Reshaping a nanobody against a PemK/MazF family toxin

The target is a type II toxin-antitoxin system PemK/MazF family toxin from a Gemmatimonadota bacterium.

Target sequence: MRQFDDDRGDPWVASVAEEDGGDYKGRFYLVLEGGGANRGHPAVALTDVRWNSLKTARRTLGTMSGVELRRRLRSALGRSRAP

Starting nanobody, numbered sequentially along the chain: QVQLQESGGGLVQAGGSLRLSCAASGGTSSIKDMAWFRQAPGKAREFAAGITVSSGSTDYEDSVKGRFTISRDNAKNTMYLQMNSLKPEDTAVYYCAARTLRLVEPIKNQIFLSYWGKGTQVTVSS

Predicted starting complex, target first:
């Protein structure tokens, strides 16, 4: 996992999920979950960010910048804009 | 949204048994993992037991191994915690928790569980 803050300084956790349905390449994907003021926000599944193995997923996630994580969060929330 | 409701708590003498239930509703087909956490007076909330829905695989905190058994009835969307040989140190509020993604992170860390019940009190008298 990886903790980061959004643009408002509120905490999020980046982690890895595995798709159901057996052992295939690309089955691991990025998930963002809100904490603090964002507790209760639905988990943000970034299924366009994928890895072939858990080892690679954990290594790559550990090296992602907070800037990249915030950008991906902004993009995902913009696609699901709340009224 | 998944909703969780605990029941079965109460007062019991040391050496006794209780069975806790956690009924899940709302989006229950998406539940991947469920767990019991407990919070003793003046202490942090801690993992007690967990179960993976698809495999039935279980995990237990060391202090409850051999005394507590977690199980799930998939048809009823209900998780159970059978608590035997209860001790006064088992006194706590017991919380049901769930998640709907197959996160690779362990369910014993409460930050990876998004849905929580309101808790049920278990009191074990000496």
């Amino acid at each position: 996992m990886r903790q980061f803050d959004d643009d408002r300084g509120d905490p999020w956790v980046a982690s890895v999920a595995e798709e159901d349905g057996g052992d295939y390449k690309g089955r691991f994907y990025l998930v963002l979950e809100g904490g603090g003021a964002n507790r209760g926000h639905p988990a943000v599944a970034l299924t366009d960010v994928r890895w072939n193995s858990l080892k690679t997923a954990r290594r790559t996630l550990g090296t992602m910048s907070g800037v990249e994580l915030r950008r991906r969060l902004r993009s995902a929330l913009g696609r699901s804009r709340a009224p | 949204q998944v909703q969780l409701q605990e029941s079965g708590g109460g007062l019991v003498q040391a050496g006794g048994s209780l069975r806790l239930s956690c009924a899940a509703s709302g989006g229950t087909s998406s539940i991947k993992d469920m767990a019991w956490f407990r919070q003793a007076p003046g202490k942090a909330r801690e993992f007690a037991a967990g179960i993976t829905v698809s495999s039935g695989s279980t995990d237990y905190e060391d202090s409850v191994k051999g005394r507590f058994t977690i199980s799930r009835d998939n048809a009823k969307n209900t998780m159970y915690l059978q608590m035997n040989s209860l001790k006064p140190e088992d006194t706590a509020v017991y919380y049901c928790a769930a998640r709907t993604l197959r996160l690779v992170e362990p369910i014993k860390n409460q930050i990876f569980l998004s849905y929580w019940g309101k808790g049920t009190q278990v009191t074990v008298s000496s």

All structures and outcomes here are computed predictions, and real binding may differ.

Where is L103F+V104I predicted to land relative to the reference, initially the starting nanobody? Above it. Both positions lie in the binder's CDR3 loop, as do all those changed below. Phe103 keeps leucine's contact with the target's Val31 but gives up Ala17. Ile104, like valine, pairs its backbone with the target's Val16 and nestles against Val16, Phe28 and Leu54. The binder's Glu105 and Phe112 also pick up the target's Ser15. Larger hydrophobic side chains may fill this surface better, though neither change can take the credit alone. This variant becomes the reference.

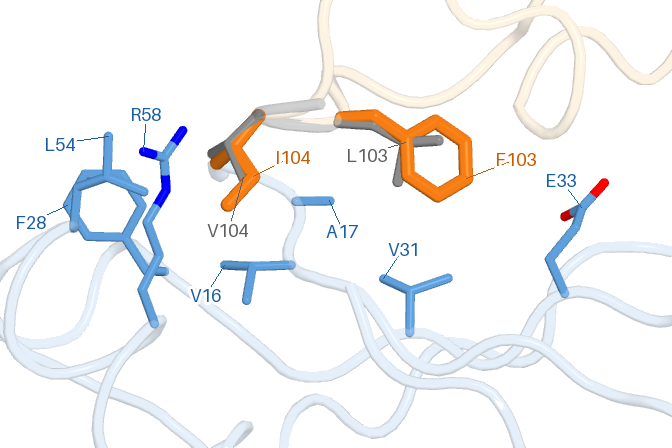
L103F+V104I near the target's Val16, Phe28, Val31 and Leu54, with old side chains gray, new ones orange and target residues blue. Each close-up shows one of several predicted models, with close polar atoms joined by dashes; the discussion ignores those that don't recur across predictions.

Would you expect R102N+I104L to bind more tightly or more loosely than the reference? Much more loosely, the prediction says. The binder's Arg102 forms salt bridges with the target's Glu18 and Asp20. Asparagine still hydrogen bonds to both residues, but has no charge to offer them. Leu104 keeps isoleucine's contacts, so the lost charge is the likelier cause.

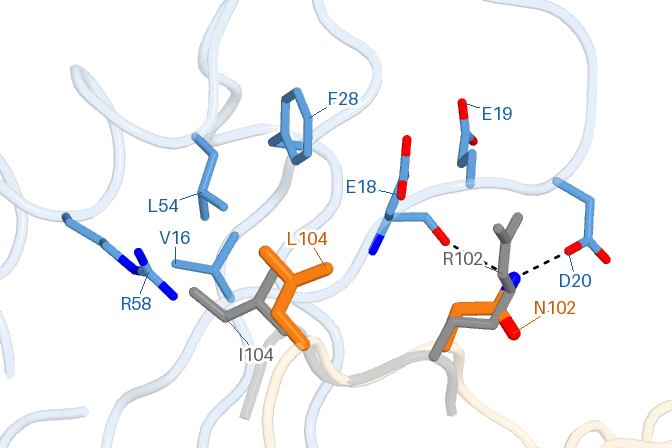
R102N+I104L with the target's Val16, Glu18, Asp20 and Phe28.

Can you tell whether predicted binding gets worse or better with E105Q+S114N? Far worse, most likely. The binder's Glu105 hydrogen bonds to the target's Ser15 and the backbone of Met1, while its Ser114 bonds to the target's Glu33. Both replacements only graze these partners. Even similar polar groups, it seems, may lack the charge or geometry these bonds need.

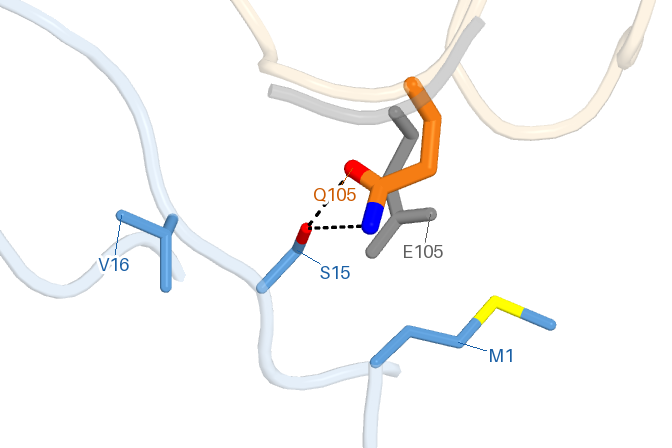
E105Q beside the target's Met1, Ser15 and Val16.

Is modelled binding worse or better with F103L+E105G? Far worse. The model cannot place this binder with confidence, so its contacts are unknown. Leu103 was workable in the starting nanobody, which casts suspicion on Gly105: it has no side chain to reach the target's Met1 or Ser15, and may loosen the loop.

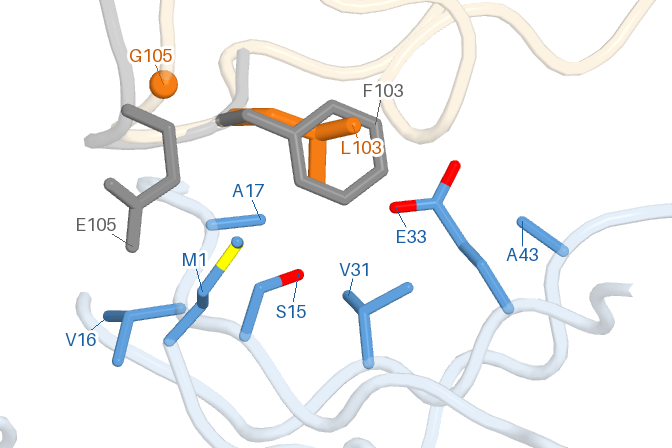
F103L+E105G with the target's Met1, Ser15 and Val31.

Where does the prediction put E105V+I111F relative to the reference? Far below it. The binder's Phe111 makes contacts that isoleucine lacks, lying against the target's Val13, Glu33 and Gly35, with a backbone hydrogen bond to Arg39. However, the binder's nonpolar Val105 loses both of glutamate's hydrogen bonds. Extra contacts do not guarantee a better design.

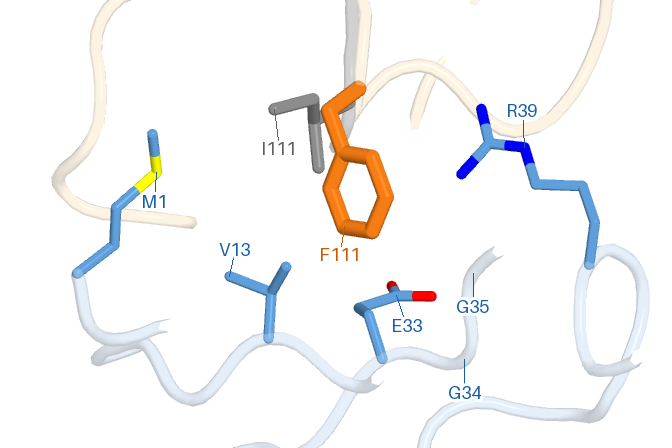
I111F among the target's Val13, Glu33, Gly35 and Arg39.

Should I104F+E105Y hold the target more tightly or more loosely? Far more loosely, according to the model. The binder's Phe104 still reaches the target's Phe28 and Leu54, but loses the backbone pairing with Val16. Tyr105 bonds to the target's Ser15 but no longer to Met1, and the binder's Phe112 slips off both. Two bulky rings may push the loop out of alignment with the target's strand.

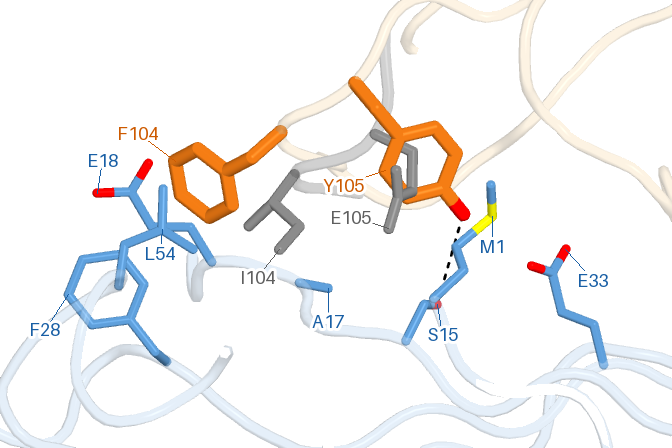
I104F+E105Y with the target's Met1, Ser15, Phe28 and Leu54.

Can you say whether R102Y+S114P is expected to worsen or improve binding? It most likely worsens it greatly, and no reliable binding position emerges. Tyrosine cannot reproduce arginine's salt bridges with the target's Glu18 and Asp20, while proline lacks serine's hydroxyl for the target's Glu33 and constrains the backbone. Either could be responsible.

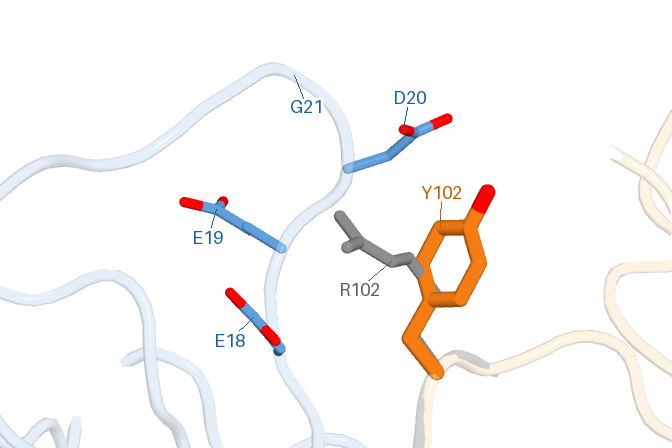
R102Y near the target's Glu18, Glu19 and Asp20.

Is predicted binding worse or better with I104V+N109Y? Worse. The binder's Val104 keeps the same target partners as isoleucine. Its Asn109 only brushes the target's Met1, and tyrosine there finds no lasting contact. The contacts do not explain the decline, though the smaller valine may fit less snugly.

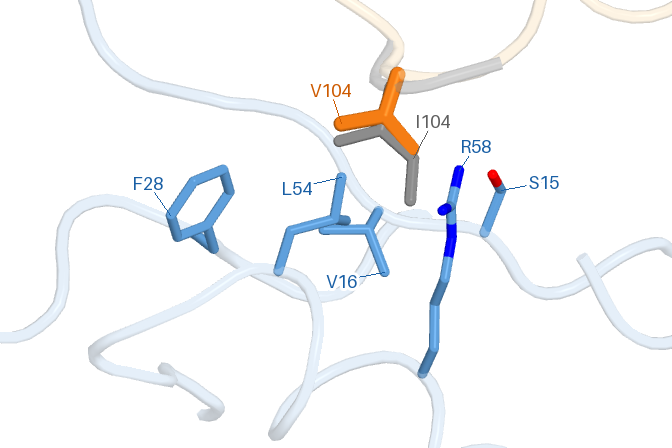
I104V against the target's Val16, Phe28 and Leu54.

Where is L101I+I104K expected to land relative to the reference? Above it. The binder's Ile101 rests on the target's Val31, just as leucine does. Lys104 preserves the backbone pairing with the target's Val16 and the packing against Val16, Phe28 and Leu54. It adds contact with Ala17, a salt bridge with Glu18 and a backbone hydrogen bond to Arg58.

Lysine plausibly suits this spot because its hydrocarbon stem covers the hydrophobic patch while its charged tip reaches an acid, although it is not tested alone. Meanwhile, the binder's Phe103 gains contact with the target's Glu33, and Glu105 lets go of Ser15. Both changes carry forward into the new reference.

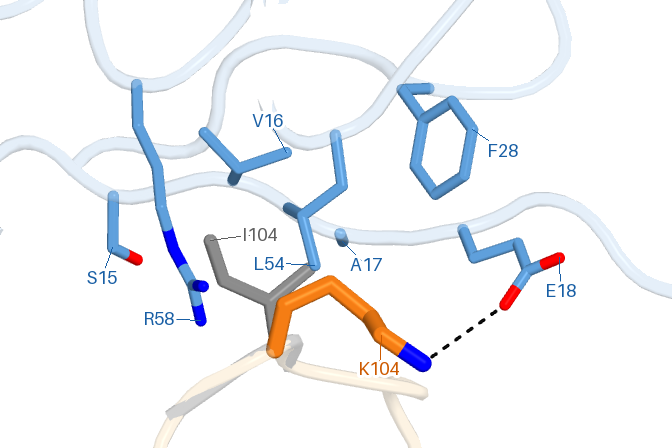
I104K with the target's Val16, Glu18, Phe28, Leu54 and Arg58.

Would you expect tighter or looser binding from F103W+E105I? Much looser, by prediction, with no dependable placement on the target. Tryptophan may be too large where the binder's Phe103 lies on the target's Val31 and Glu33, and isoleucine's side chain cannot replace glutamate's hydrogen bond to the target's Met1.

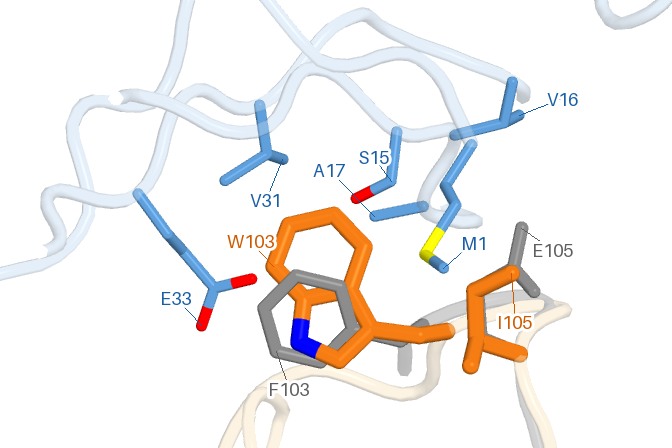
F103W+E105I laid onto the earlier design's pose, near the target's Met1, Val31 and Glu33.

Can you tell whether modelled binding gets worse or better with F103A+E105G? Far worse, most likely, and the arrangement of the complex is again uncertain. These changes strip away the ring covering the target's Val31 and the carboxylate bonding to its Met1, probably leaving too little to anchor the loop.

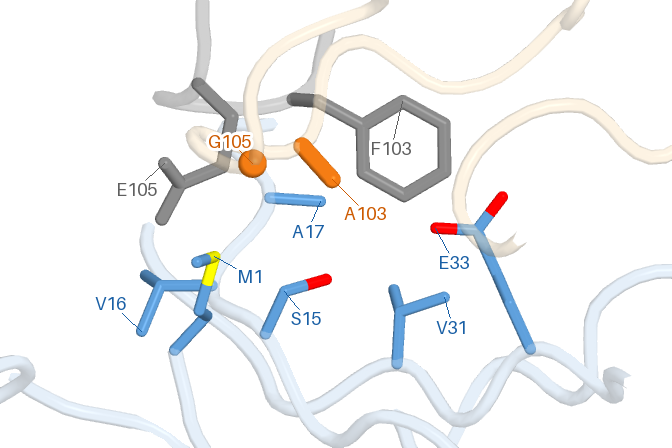
F103A+E105G beside the target's Met1, Val31 and Glu33.

Is binding predicted to be worse or better with N109Y+F112W? Far worse. The binder's Tyr109 again finds no stable partner. Its Phe112 spans the target's Met1, Val13, Ser15 and Glu33, whereas tryptophan keeps only Met1, and the binder's Phe103 and Ile111 lose contacts too. The larger ring seems to fit poorly, though Tyr109 may share the blame.

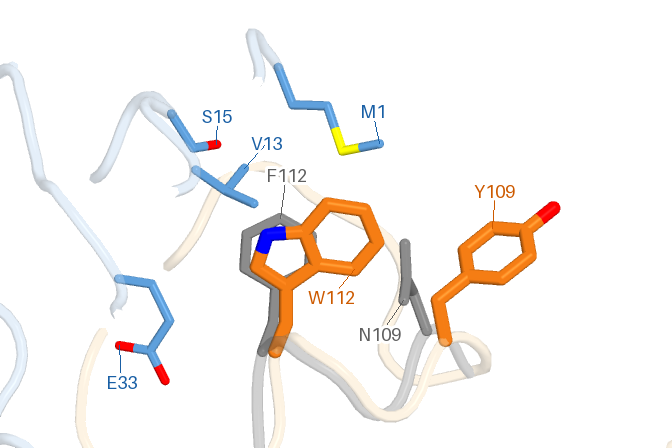
N109Y+F112W with the target's Met1, Val13, Ser15 and Glu33.

Where does the model place R102Y+I111Y relative to the reference? Far below it, without settling on a trustworthy complex. Tyr102 again removes the charge facing the target's Glu18 and Asp20. Tyr111 brings a larger, more polar group to where isoleucine touches the target's Met1 and Val13, but its own effect cannot be separated.

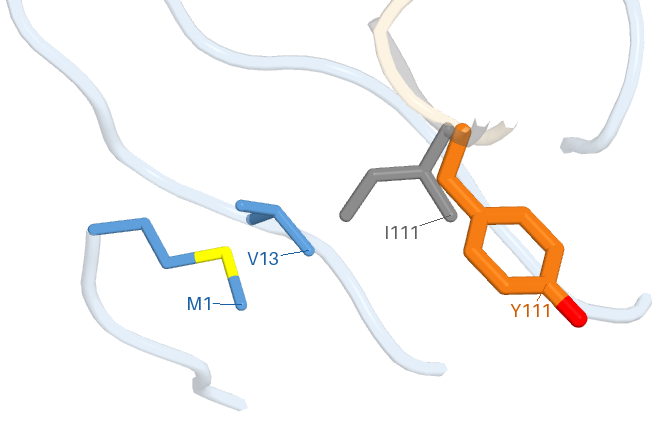
I111Y laid onto the earlier design's pose, next to the target's Met1 and Val13.

Should I101W+R102H bind more tightly or more loosely than the reference? Much more loosely, the model suggests, and how it would dock is unclear. Tryptophan may crowd the small contact between the binder's Ile101 and the target's Val31. Histidine, shorter than arginine and mostly neutral, is probably a poor partner for the target's two acids.

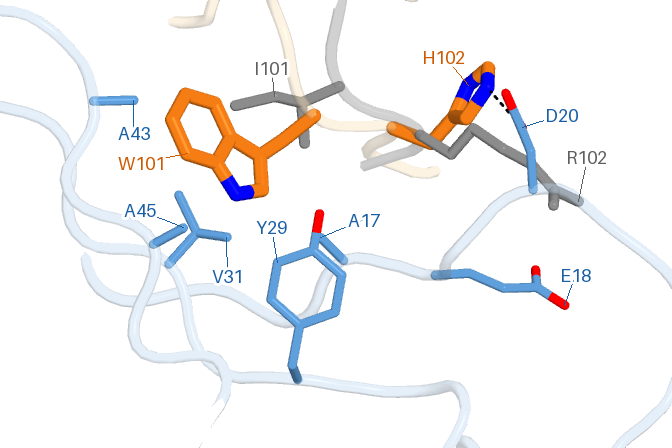
I101W+R102H near the target's Glu18, Asp20 and Val31.

Can you say whether predicted binding gets worse or better with R102K+F103L? Worse, most likely, though less so than with the other replacements of the binder's Arg102. Lysine keeps the backbone pairing and salt bridge with the target's Glu18, but loses Asp20 and the bond to Glu19's backbone. The binder's Leu103 keeps the target's Val31 but loses Glu33. Charge seems to help at 102, with arginine's broad tip better able to engage several partners.

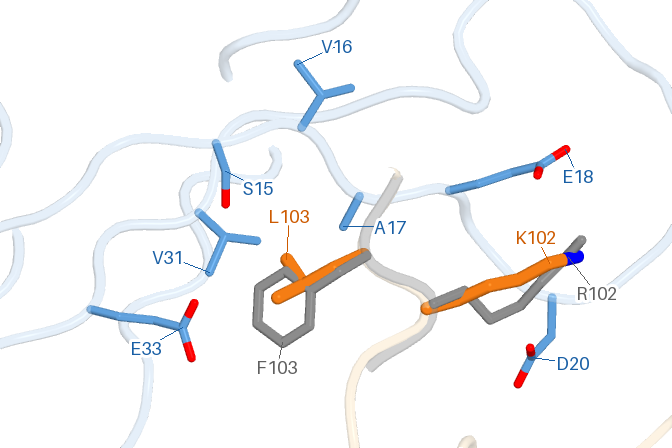
R102K+F103L with the target's Glu18, Asp20, Val31 and Glu33.

Is computed binding worse or better with F103T+S114T? Far worse, with no convincing fit to the target. The binder's Ser114 now only skims the target's Glu33, so there is little contact to lose there. Trading the binder's Phe103 for a small polar residue over the target's Val31 is the more plausible cause.

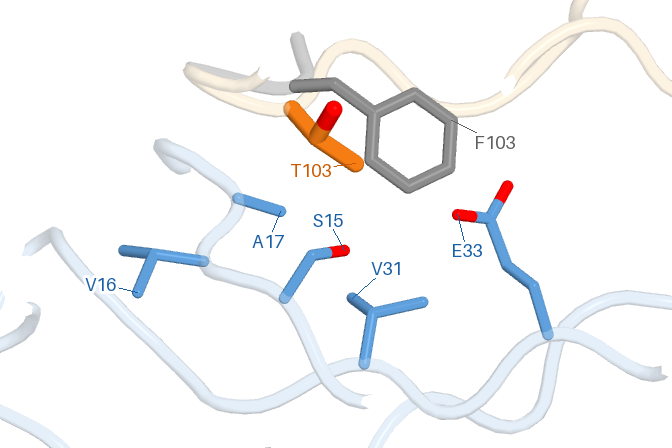
F103T near the target's Val31 and Glu33.

Where is F103L+E105K predicted to land relative to the reference? Far below it, and its position on the target is unresolved. Leucine offers less surface than the binder's Phe103, and lysine reverses the charge at 105, removing the hydrogen bond acceptor that meets the backbone of the target's Met1.

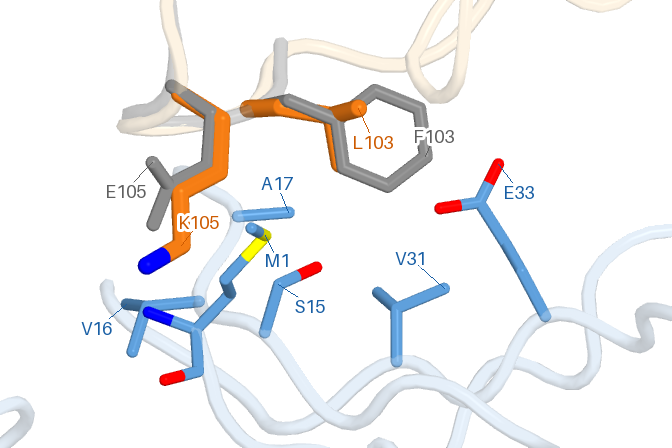
F103L+E105K laid onto the earlier design's pose, beside the target's Met1, Ser15 and Val31.

The best design overall carries L101I+L103F+V104K. It is predicted to bind far better than the starting nanobody, and its interface is modelled with confidence.

Final sequence: QVQLQESGGGLVQAGGSLRLSCAASGGTSSIKDMAWFRQAPGKAREFAAGITVSSGSTDYEDSVKGRFTISRDNAKNTMYLQMNSLKPEDTAVYYCAARTIRFKEPIKNQIFLSYWGKGTQVTVSS

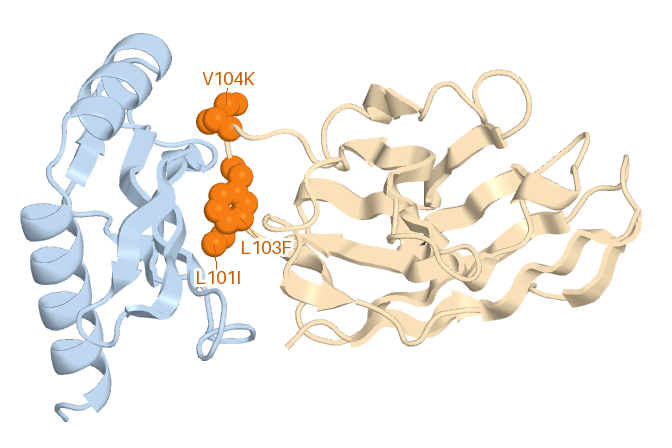
The whole final complex, with the target pale blue, the binder pale orange and side chains that differ from the start as orange spheres.

The predictions favor a CDR3 loop whose backbone pairs with the target's Val16 and Glu18, through binder positions 104 and 102. They favor positive charge toward the target's acidic Glu18 and Asp20, supplied by the binder's Arg102 and Lys104, with Lys32 in CDR1 also meeting Asp20. Position 104 needs a hydrocarbon portion for the target's Val16, Phe28 and Leu54 as well.

On the binder, the preferred side chains also include Ile101 and Phe103 over the target's Val31, Ile111 and Phe112 over its Met1 and Val13, and Glu105 for the backbone of Met1. Every variant that replaces Glu105 or removes the charge at 102 fares far worse. Since changes come in pairs, individual blame is an inference, but the predictions also discourage small residues at 103, a ring at 104, tyrosine at 109 and tryptophan at 101, 103 or 112.